# Reviewing a nanobody against a GIN domain-containing adhesin protein

The starting design is a 118-residue nanobody modelled against an auto-transporter adhesin head GIN domain-containing protein from Odoribacteraceae, possibly just one domain of it. The structures and effects on binding described here are computed estimates, and none has been measured.

Target sequence: MKTILIISLLLLLQVDSKDCLKSADKIILKYAGFDLETIIEITPQHFDVAFTDDCYIKIYEDSIYINKILHLLKELKVQDRDSTFGINTRAKIEIYNAGKVCNIYLDQFTVLINGIEYKNTPELCAEFEKLQAKPLDD

Starting nanobody: EVQLVESGGGLVQPGGSLRLSCAASDYDLSKAWNGWYRQAPGKGREFVAAILKYGDTFYADSVKGRFTISRDNSKNTVYLQMNSLRAEDTAVYYCAAVYLKLRGPIYWGQGTQVTVSS

Computed backbone of the complex, before any changes:
């Protein structure tokens, strides 16, 4: 009855968490540093405020680089559900497609996409670590 | 040499108030993340409050609504206003600062004792 309908509606809302990875016009990587020590834990919601001008930024508009990033994200495997802690966010990916944005949050071990935690990979971490070759602006 | 110096600790009755200060020398707190930690006897160092470079504040659940962190950039000083103090607030309180742009170390003060006792 009403309980069954509510459960069915909740199941429909858990469709593909990677749906926003099908295509993109632009991808922005924002990187604070996976080993960066801070005095507080940074939640996904606080990433932009915390690292306003203290992160490395790379913008991809070329299809070769966009597809590389999308591939790395599509290959991620769901993380062990026994984890009870959120991520201490050190990186963000903004995927733009047709005026809409999908935000993805990372630490060294975990990638959060639309509420689902995935296991990060050395290959995806390396794409961010390349950005740290330049010093941050003062 | 970078130094953080805490002051304002002391003995206070339950329900009382104290204001801690952390003054910095050779270090510009307005460009740093600043915070307070505390350590009770026999326990690890516990996060209390932080104020980020542009003024956003964060608090541990145990102190939210009772403690207020603030910064006066003209005095290069961070404050912790502690109200409605409880016995469990008894600890050594440490000031901390980090300058993220330089990937520098976290600097710590020497600590100031706060004792809440009747």
């Amino acid at each position: 009855m009403k309980t069954i309908l509510i459960i069915s509606l909740l199941l429909l809302l858990q469709v593909d968490s990677k749906d926003c990875l099908k295509s993109a016009d632009k991808i922005i990587l924002k990187y604070a540093g996976f080993d960066l020590e801070t005095i507080i834990e940074i939640t996904p919601q606080h990433f932009d405020v915390a690292f306003t001008d203290d992160c490395y930024i790379k913008i991809y508009e070329d299809s070769i680089y966009i597809n590389k990033i999308l591939h790395l994200l599509k290959e991620l495997k769901v993380q062990d559900r026994d984890s009870t802690f959120g991520i201490n966010t050190r990186a963000k990916i903004e995927i733009y497609n047709a005026g809409k944005v999908c935000n993805i949050y990372l630490d060294q071990f975990t990638v959060l996409i639309n509420g689902i935690e995935y296991k990060n990979t050395p290959e995806l971490c390396a794409e961010f670590e390349k950005l740290q070759a330049k010093p941050l602006d003062d | 040499e970078v130094q953080l110096v805490e002051s304002g600790g002391g003995l206070v009755q339950p329900g009382g108030s104290l204001r801690l200060s952390c003054a910095a020398s050779d270090y510009d707190l307005s460009k740093a993340w600043n915070g307070w930690y505390r350590q009770a006897p026999g326990k690890g160092r516990e996060f209390v409050a932080a104020i980020l470079k542009y003024g956003d504040t964060f608090y541990a659940d145990s102190v939210k609504g009772r403690f207020t962190i603030s910064r006066d950039n003209s005095k290069n000083t961070v404050y912790l206003q502690m109200n409605s103090l409880r016995a469990e607030d008894t600890a050594v309180y440490y000031c901390a600062a980090v300058y993220l742009k330089l990937r520098g170390p976290i600097y710590w003060g020497q600590g100031t004792q706060v004792t809440v006792s009747s």

Numbering runs sequentially along each chain, with no antibody scheme. The binder's Trp33, in CDR1, lies across the target's Thr38, Ile39, Ile40, Ile42, Ala50 and Phe51, with framework Tyr37 and Phe47 alongside. CDR2 meets the target's short helix around Val49 and the acidic Asp53 and Asp54, while CDR3 reaches its Ala32 and Leu36. Each trial edits the parent, meaning the best binder so far.

## Trial 1: Phe58Val

Phe58Val is predicted to decrease binding. In the parent, this CDR2 ring rests on the target's Ile40 and His46. The variant cannot be placed reliably, but valine is plausibly too short to cover those residues.

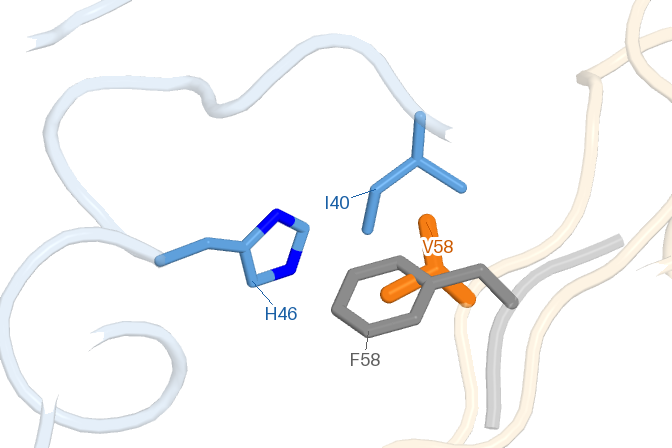
Phe58Val beside target Ile40 and His46, with the old side chain gray, the new one orange and target residues blue. Here and below, any dashes link polar atoms that lie close in one sampled model; the text counts only contacts that most of the models share.

## Trial 2: Gly35Ser and Lys101Pro

Together, Gly35Ser and Lys101Pro are expected to weaken the complex greatly. The binder's Gly35 only grazes target Ile39, and its Lys101 brushes target Asp54 and Leu136 through Asp138. No dependable pose emerges. Serine could crowd the interface, while proline removes a charge and constrains CDR3, so either may be responsible.

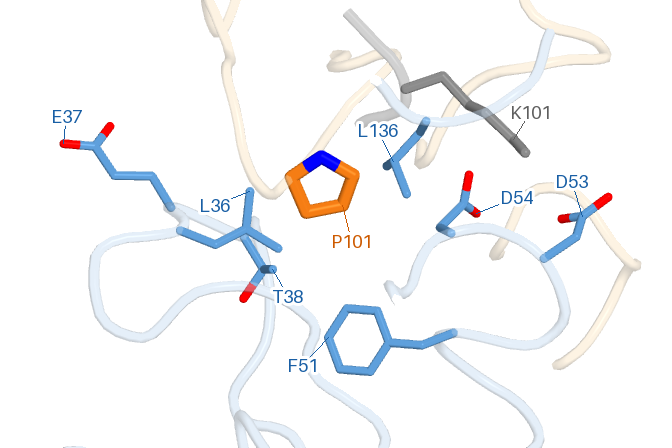
Lys101Pro, with the variant overlaid on the parent's pose, near target Leu36, Phe51, Asp53, Asp54 and Leu136.

## Trial 3: Phe58Leu

Against the parent, Phe58Leu ranks lower for predicted binding. Its placement is uncertain too. Leucine is larger than valine and still hydrophobic, so the two results suggest that the target's Ile40 and His46 prefer a broad aromatic face.

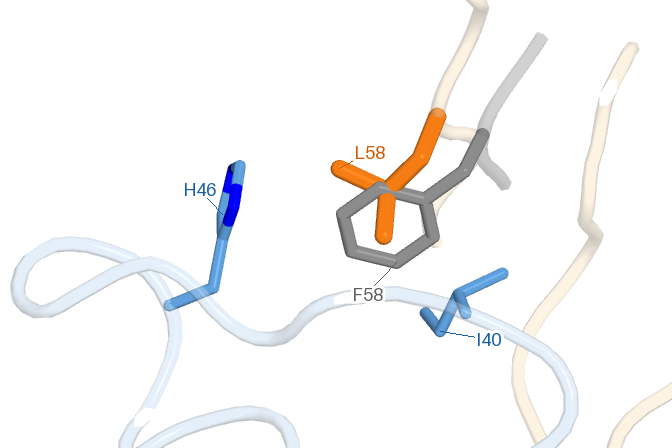
Phe58Leu next to target Ile40 and His46.

## Trial 4: Arg103Gly

With Arg103Gly, the binder is modelled to hold the target less tightly. The CDR3 arginine hydrogen-bonds to the backbone of target Ala32 and lies against target Leu36. The variant has no settled pose, but removing the side chain presumably sacrifices both interactions and may loosen the loop.

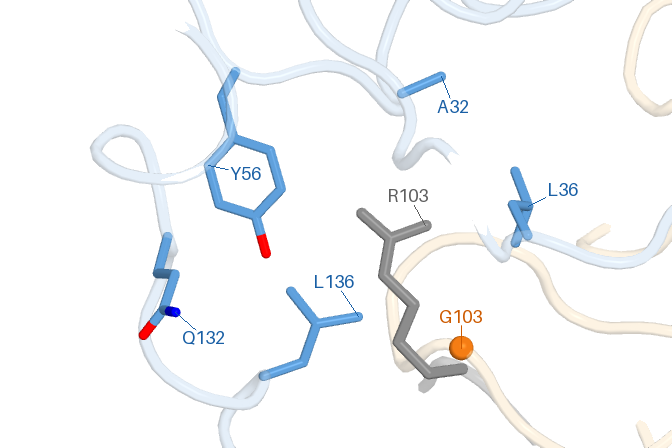
Arg103Gly among target Ala32, Leu36, Tyr56, Gln132 and Leu136.

## Trial 5: Arg103Leu and Ile106Leu

Should the binder carry Arg103Leu and Ile106Leu, its predicted affinity falls. Leucine at 103 has no side-chain donor for the target's Ala32 backbone, and leucine at 106 reshapes a residue that touches target Ile39. The pose is unreliable, and the two effects cannot be separated.

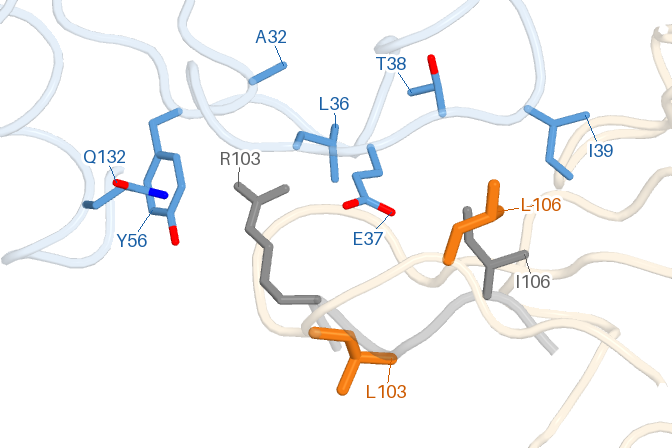
Arg103Leu and Ile106Leu near target Ala32, Leu36 and Glu37 through Ile39.

## Trial 6: Ala50Trp

The computed effect of Ala50Trp is a large decrease in binding. The binder's Ala50, in CDR2, sits directly against target Ile39. No trustworthy pose results, and the likely explanation is that an indole ring cannot fit where a methyl group already reaches the target.

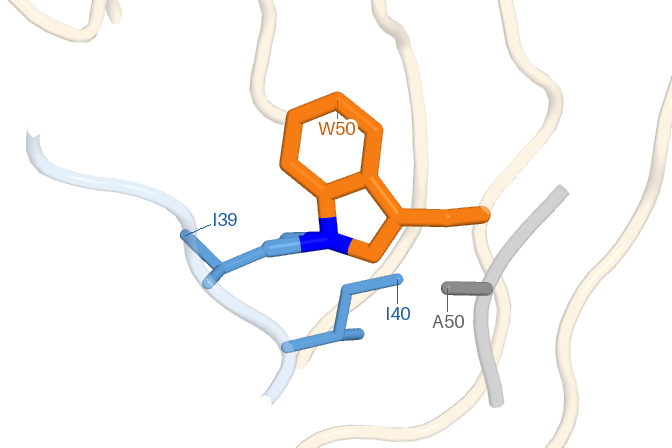
Ala50Trp beside target Ile39 and Ile40.

## Trial 7: Leu100Val

Leu100Val is expected to strengthen the complex, and the variant becomes the parent. Both side chains at this CDR3 position nestle against the target's Leu36 and Phe51, so the contacts do not explain the gain. A shorter, beta-branched residue may fit with less strain.

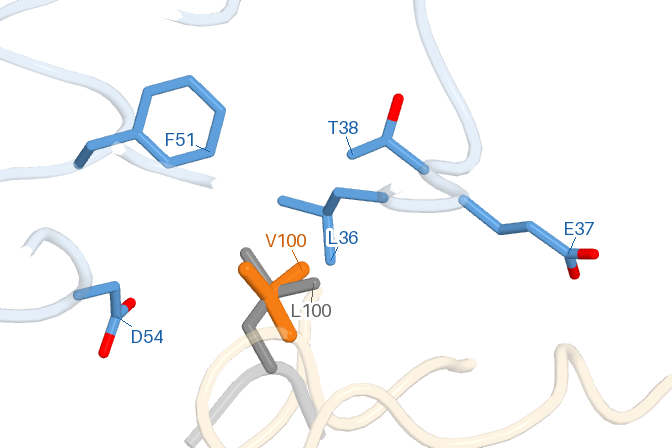
Leu100Val near target Leu36, Glu37, Thr38, Phe51 and Asp54.

## Trial 8: Trp33Gln

Trp33Gln ranks above the parent for predicted binding and is carried forward. Glutamine gives up much of tryptophan's hydrophobic coverage, retaining target Thr38 and Ile39, but hydrogen-bonds to the backbone of target Ile39 and Ala50. Its amide can both donate and accept, which probably suits these backbone groups better.

The surroundings shift too. The binder's Val98 gains contact with target Thr38, and its Val100 with target Asp54. Its Tyr37 and Ile106 stop packing against target Ile39, and its Lys53 loses the salt bridge to target Asp53.

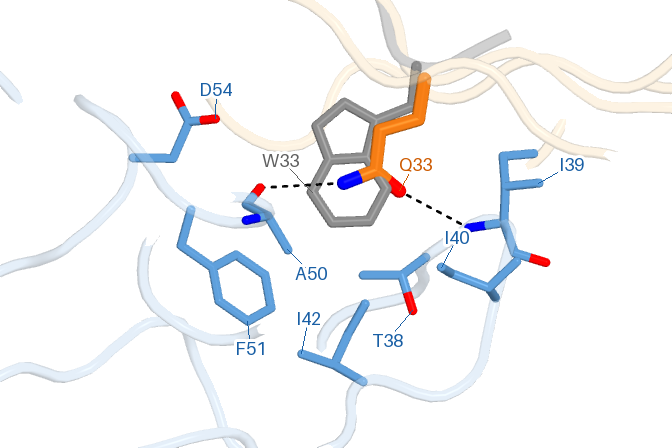
Trp33Gln among target Thr38, Ile39, Ile40, Ile42, Ala50 and Phe51.

## Trial 9: Leu52Ile

With Leu52Ile, the binder is predicted to bind less well. This CDR2 side chain moves from target Ala50 to Val49. The binder's Val98 also leaves target Thr38, although its Arg103 gains packing against target Ala32. Branching nearer the backbone may be a poorer match for the helix surface.

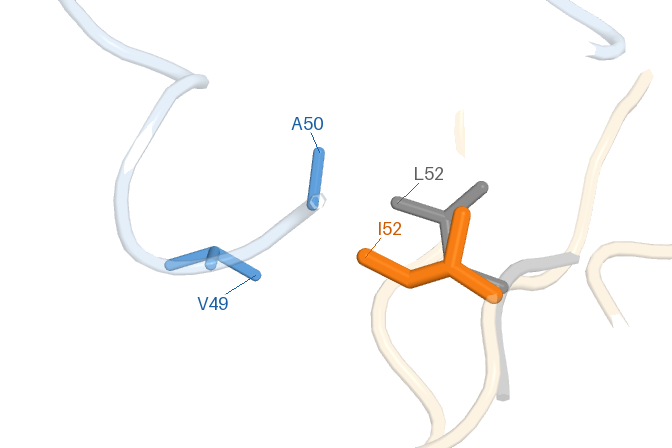
Leu52Ile beside target Val49 and Ala50.

## Trial 10: Asp56Arg

Should the binder carry Asp56Arg, its computed affinity holds roughly steady, so the parent stays. Either residue leans on target Val49, and the binder's Lys101 picks up a contact with target Asp138. Tolerance of a charge reversal suggests that charge matters little at this CDR2 position.

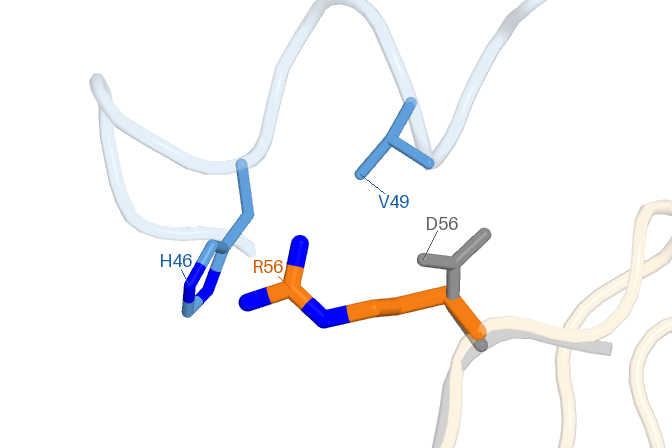
Asp56Arg near target His46 and Val49.

## Trial 11: Gly35Asn

Gly35Asn brings a steep decrease in predicted binding. The parent's glycine makes only glancing contact with target Ile39, and the variant has no reliable pose. Both variants that add a side chain here fare badly, which suggests that glycine leaves needed room or supports the binder's local fold.

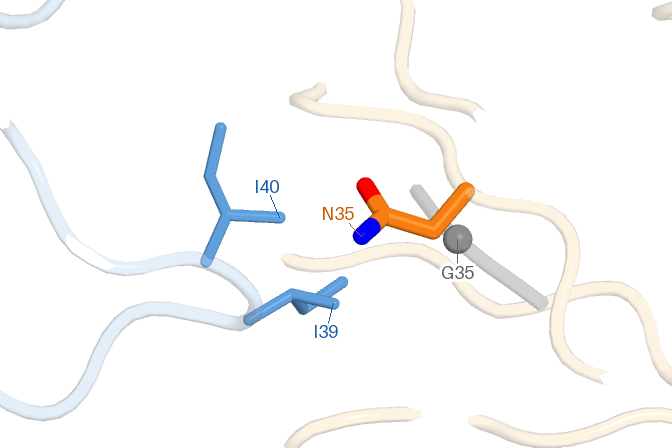
Gly35Asn next to target Ile39 and Ile40.

## Trial 12: Tyr54Asn and Ile106Tyr

Tyr54Asn with Ile106Tyr is expected to weaken the complex severely. The binder's Tyr54 lies on target Thr52 and hydrogen-bonds to target Asp53, while its Ile106 now rests on target Glu37. Lost reach at 54 or added bulk at 106 could be the cause, and the uncertain pose cannot distinguish them.

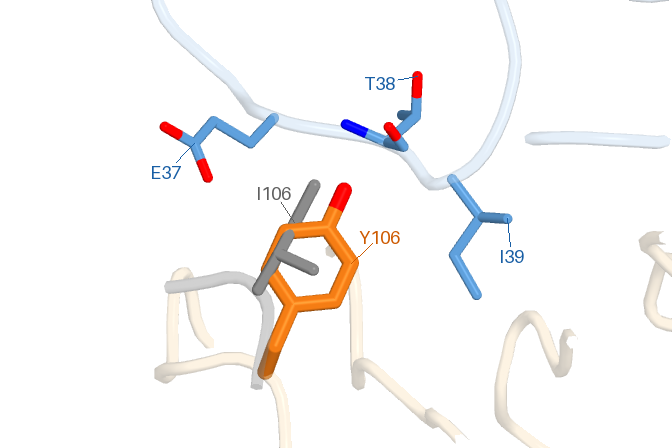
Ile106Tyr beside target Glu37, Thr38 and Ile39.

## Trial 13: Arg103Met

Compared with the parent, Arg103Met ranks lower for modelled binding. Arginine here hydrogen-bonds to the backbone of target Ala32 and Asp54, whereas methionine only makes packing contacts, with target Gly33, Leu36 and Gln132. The binder's Lys101 also loses its bond to the target's Asp53 backbone. Alongside the glycine and leucine variants, this points to a need for a polar tip as well as length.

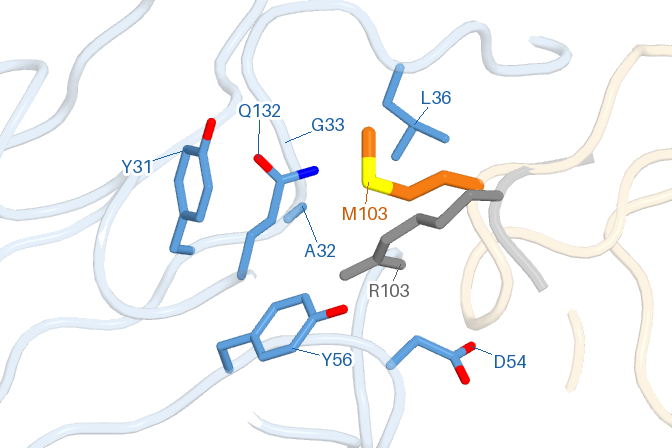
Arg103Met among target Ala32, Gly33, Leu36, Asp54 and Gln132.

## Trial 14: Val98Tyr and Ile106Arg

With Val98Tyr and Ile106Arg, the binder is predicted to bind far less tightly. Tyrosine extends valine's coverage of target Thr38 and Ile39 to Leu36 and Glu37. Arginine trades packing on target Glu37 for a hydrogen bond to the target's Thr38 backbone, and the binder's Lys101 gains packing on target Asp137 and Asp138. These added contacts do not explain the loss, though two larger residues may crowd the same loop.

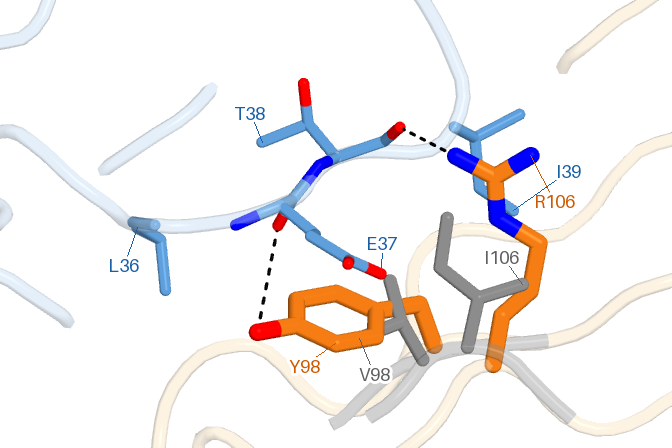
Val98Tyr and Ile106Arg along target Leu36 through Ile39.

## Trial 15: Lys101Met

Should the binder carry Lys101Met, its expected affinity drops. Lysine hydrogen-bonds to the backbone of target Asp53 and Asp137 and lies along target Asp54 and Leu136. Methionine settles against target Asp54, Cys55 and Tyr56 without those bonds. This acidic region probably favors a positively charged donor.

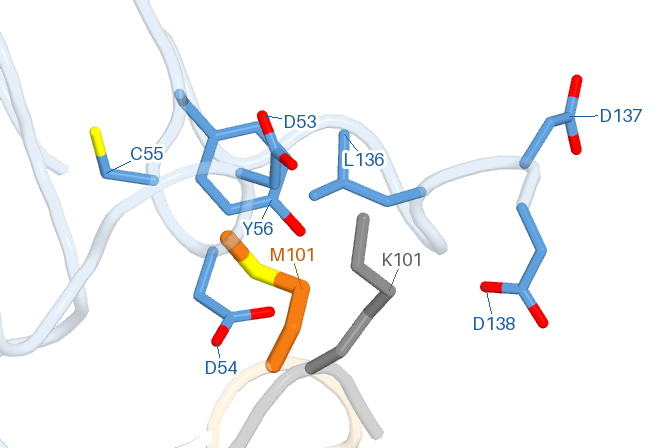
Lys101Met near target Asp53 through Tyr56 and Leu136 through Asp138.

## Trial 16: Asn34Asp and Asp56Tyr

Asn34Asp with Asp56Tyr produces essentially no change in computed binding, and neither is kept. Binder position 34 still only skims target Ile39, and tyrosine at 56 meets target Val49 as aspartate does. This fits the tolerance seen with arginine at 56, although offsetting effects remain possible.

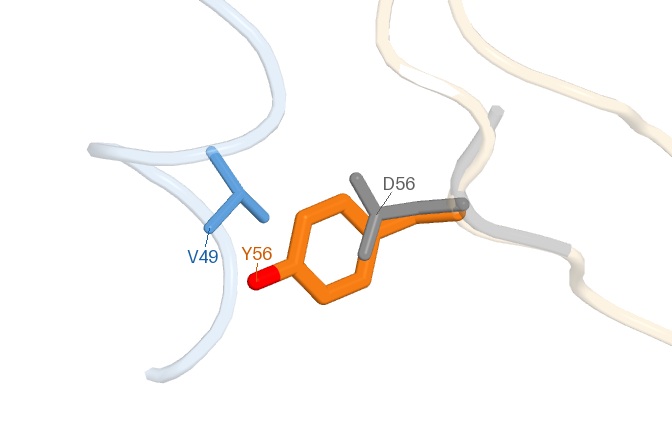
Asp56Tyr beside target Val49.

## Trial 17: Leu52Phe and Tyr99Asp

Leu52Phe with Tyr99Asp is expected to strengthen the complex, and both edits are kept. Where leucine touches target Ala50, phenylalanine also spans Ile40, Ile42 and Val49, and the binder's Val98 gains contact with target Glu37. Binder position 99 has no persistent target contact before or after. The ring's wider hydrophobic coverage is a plausible cause, but neither edit is tested alone.

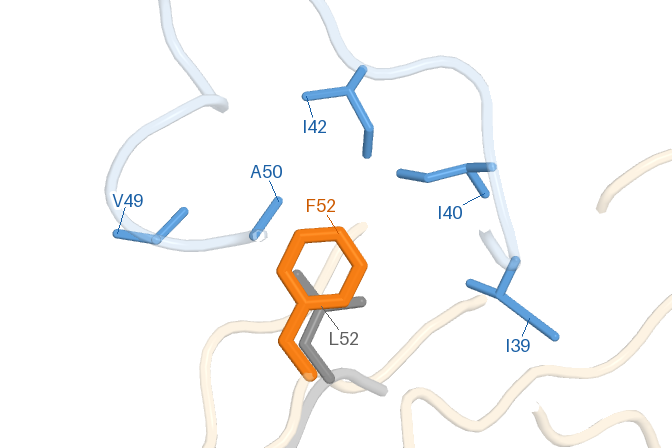
Leu52Phe among target Ile39, Ile40, Ile42, Val49 and Ala50.

## The resulting design

The best design carries Trp33Gln, Leu52Phe, Tyr99Asp and Leu100Val. Its predicted binding is far better than the starting design's, and its interface is modelled with confidence.

Final nanobody: EVQLVESGGGLVQPGGSLRLSCAASDYDLSKAQNGWYRQAPGKGREFVAAIFKYGDTFYADSVKGRFTISRDNSKNTVYLQMNSLRAEDTAVYYCAAVDVKLRGPIYWGQGTQVTVSS

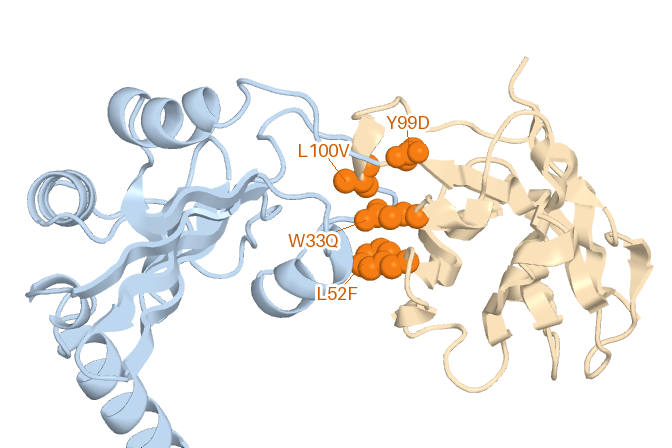
The whole final complex, with the target pale blue, the binder pale orange and side chains that differ from the start as orange spheres.

## What this target wants

Along the target's loop around Ile39, the predictions favor backbone hydrogen bonds set among hydrophobic contacts. The binder's Gln33 bonds to the backbone of target Ile39 and Ala50, supported by its Tyr37. Its aromatic Phe47, Phe52 and Phe58 gather around target Ile40, with the latter two reaching the helix, though the evidence for Phe52 comes from a paired edit. Compact Val100 suits target Leu36 and Phe51.

At the edges, the predictions favor long, basic donors at binder positions 101 and 103, which reach target backbone groups. The binder's Lys53 and Tyr54 engage target Asp54 and Asp53 respectively, but neither is tested alone. Position 56 appears to accept varied chemistry.

The changes to avoid in the binder are a side chain at Gly35, bulk at Ala50, smaller aliphatic residues at 58, isoleucine at 52 and nonpolar replacements at 101 or 103. Enlarging 98 and 106 together is also disfavored, even though it adds contacts.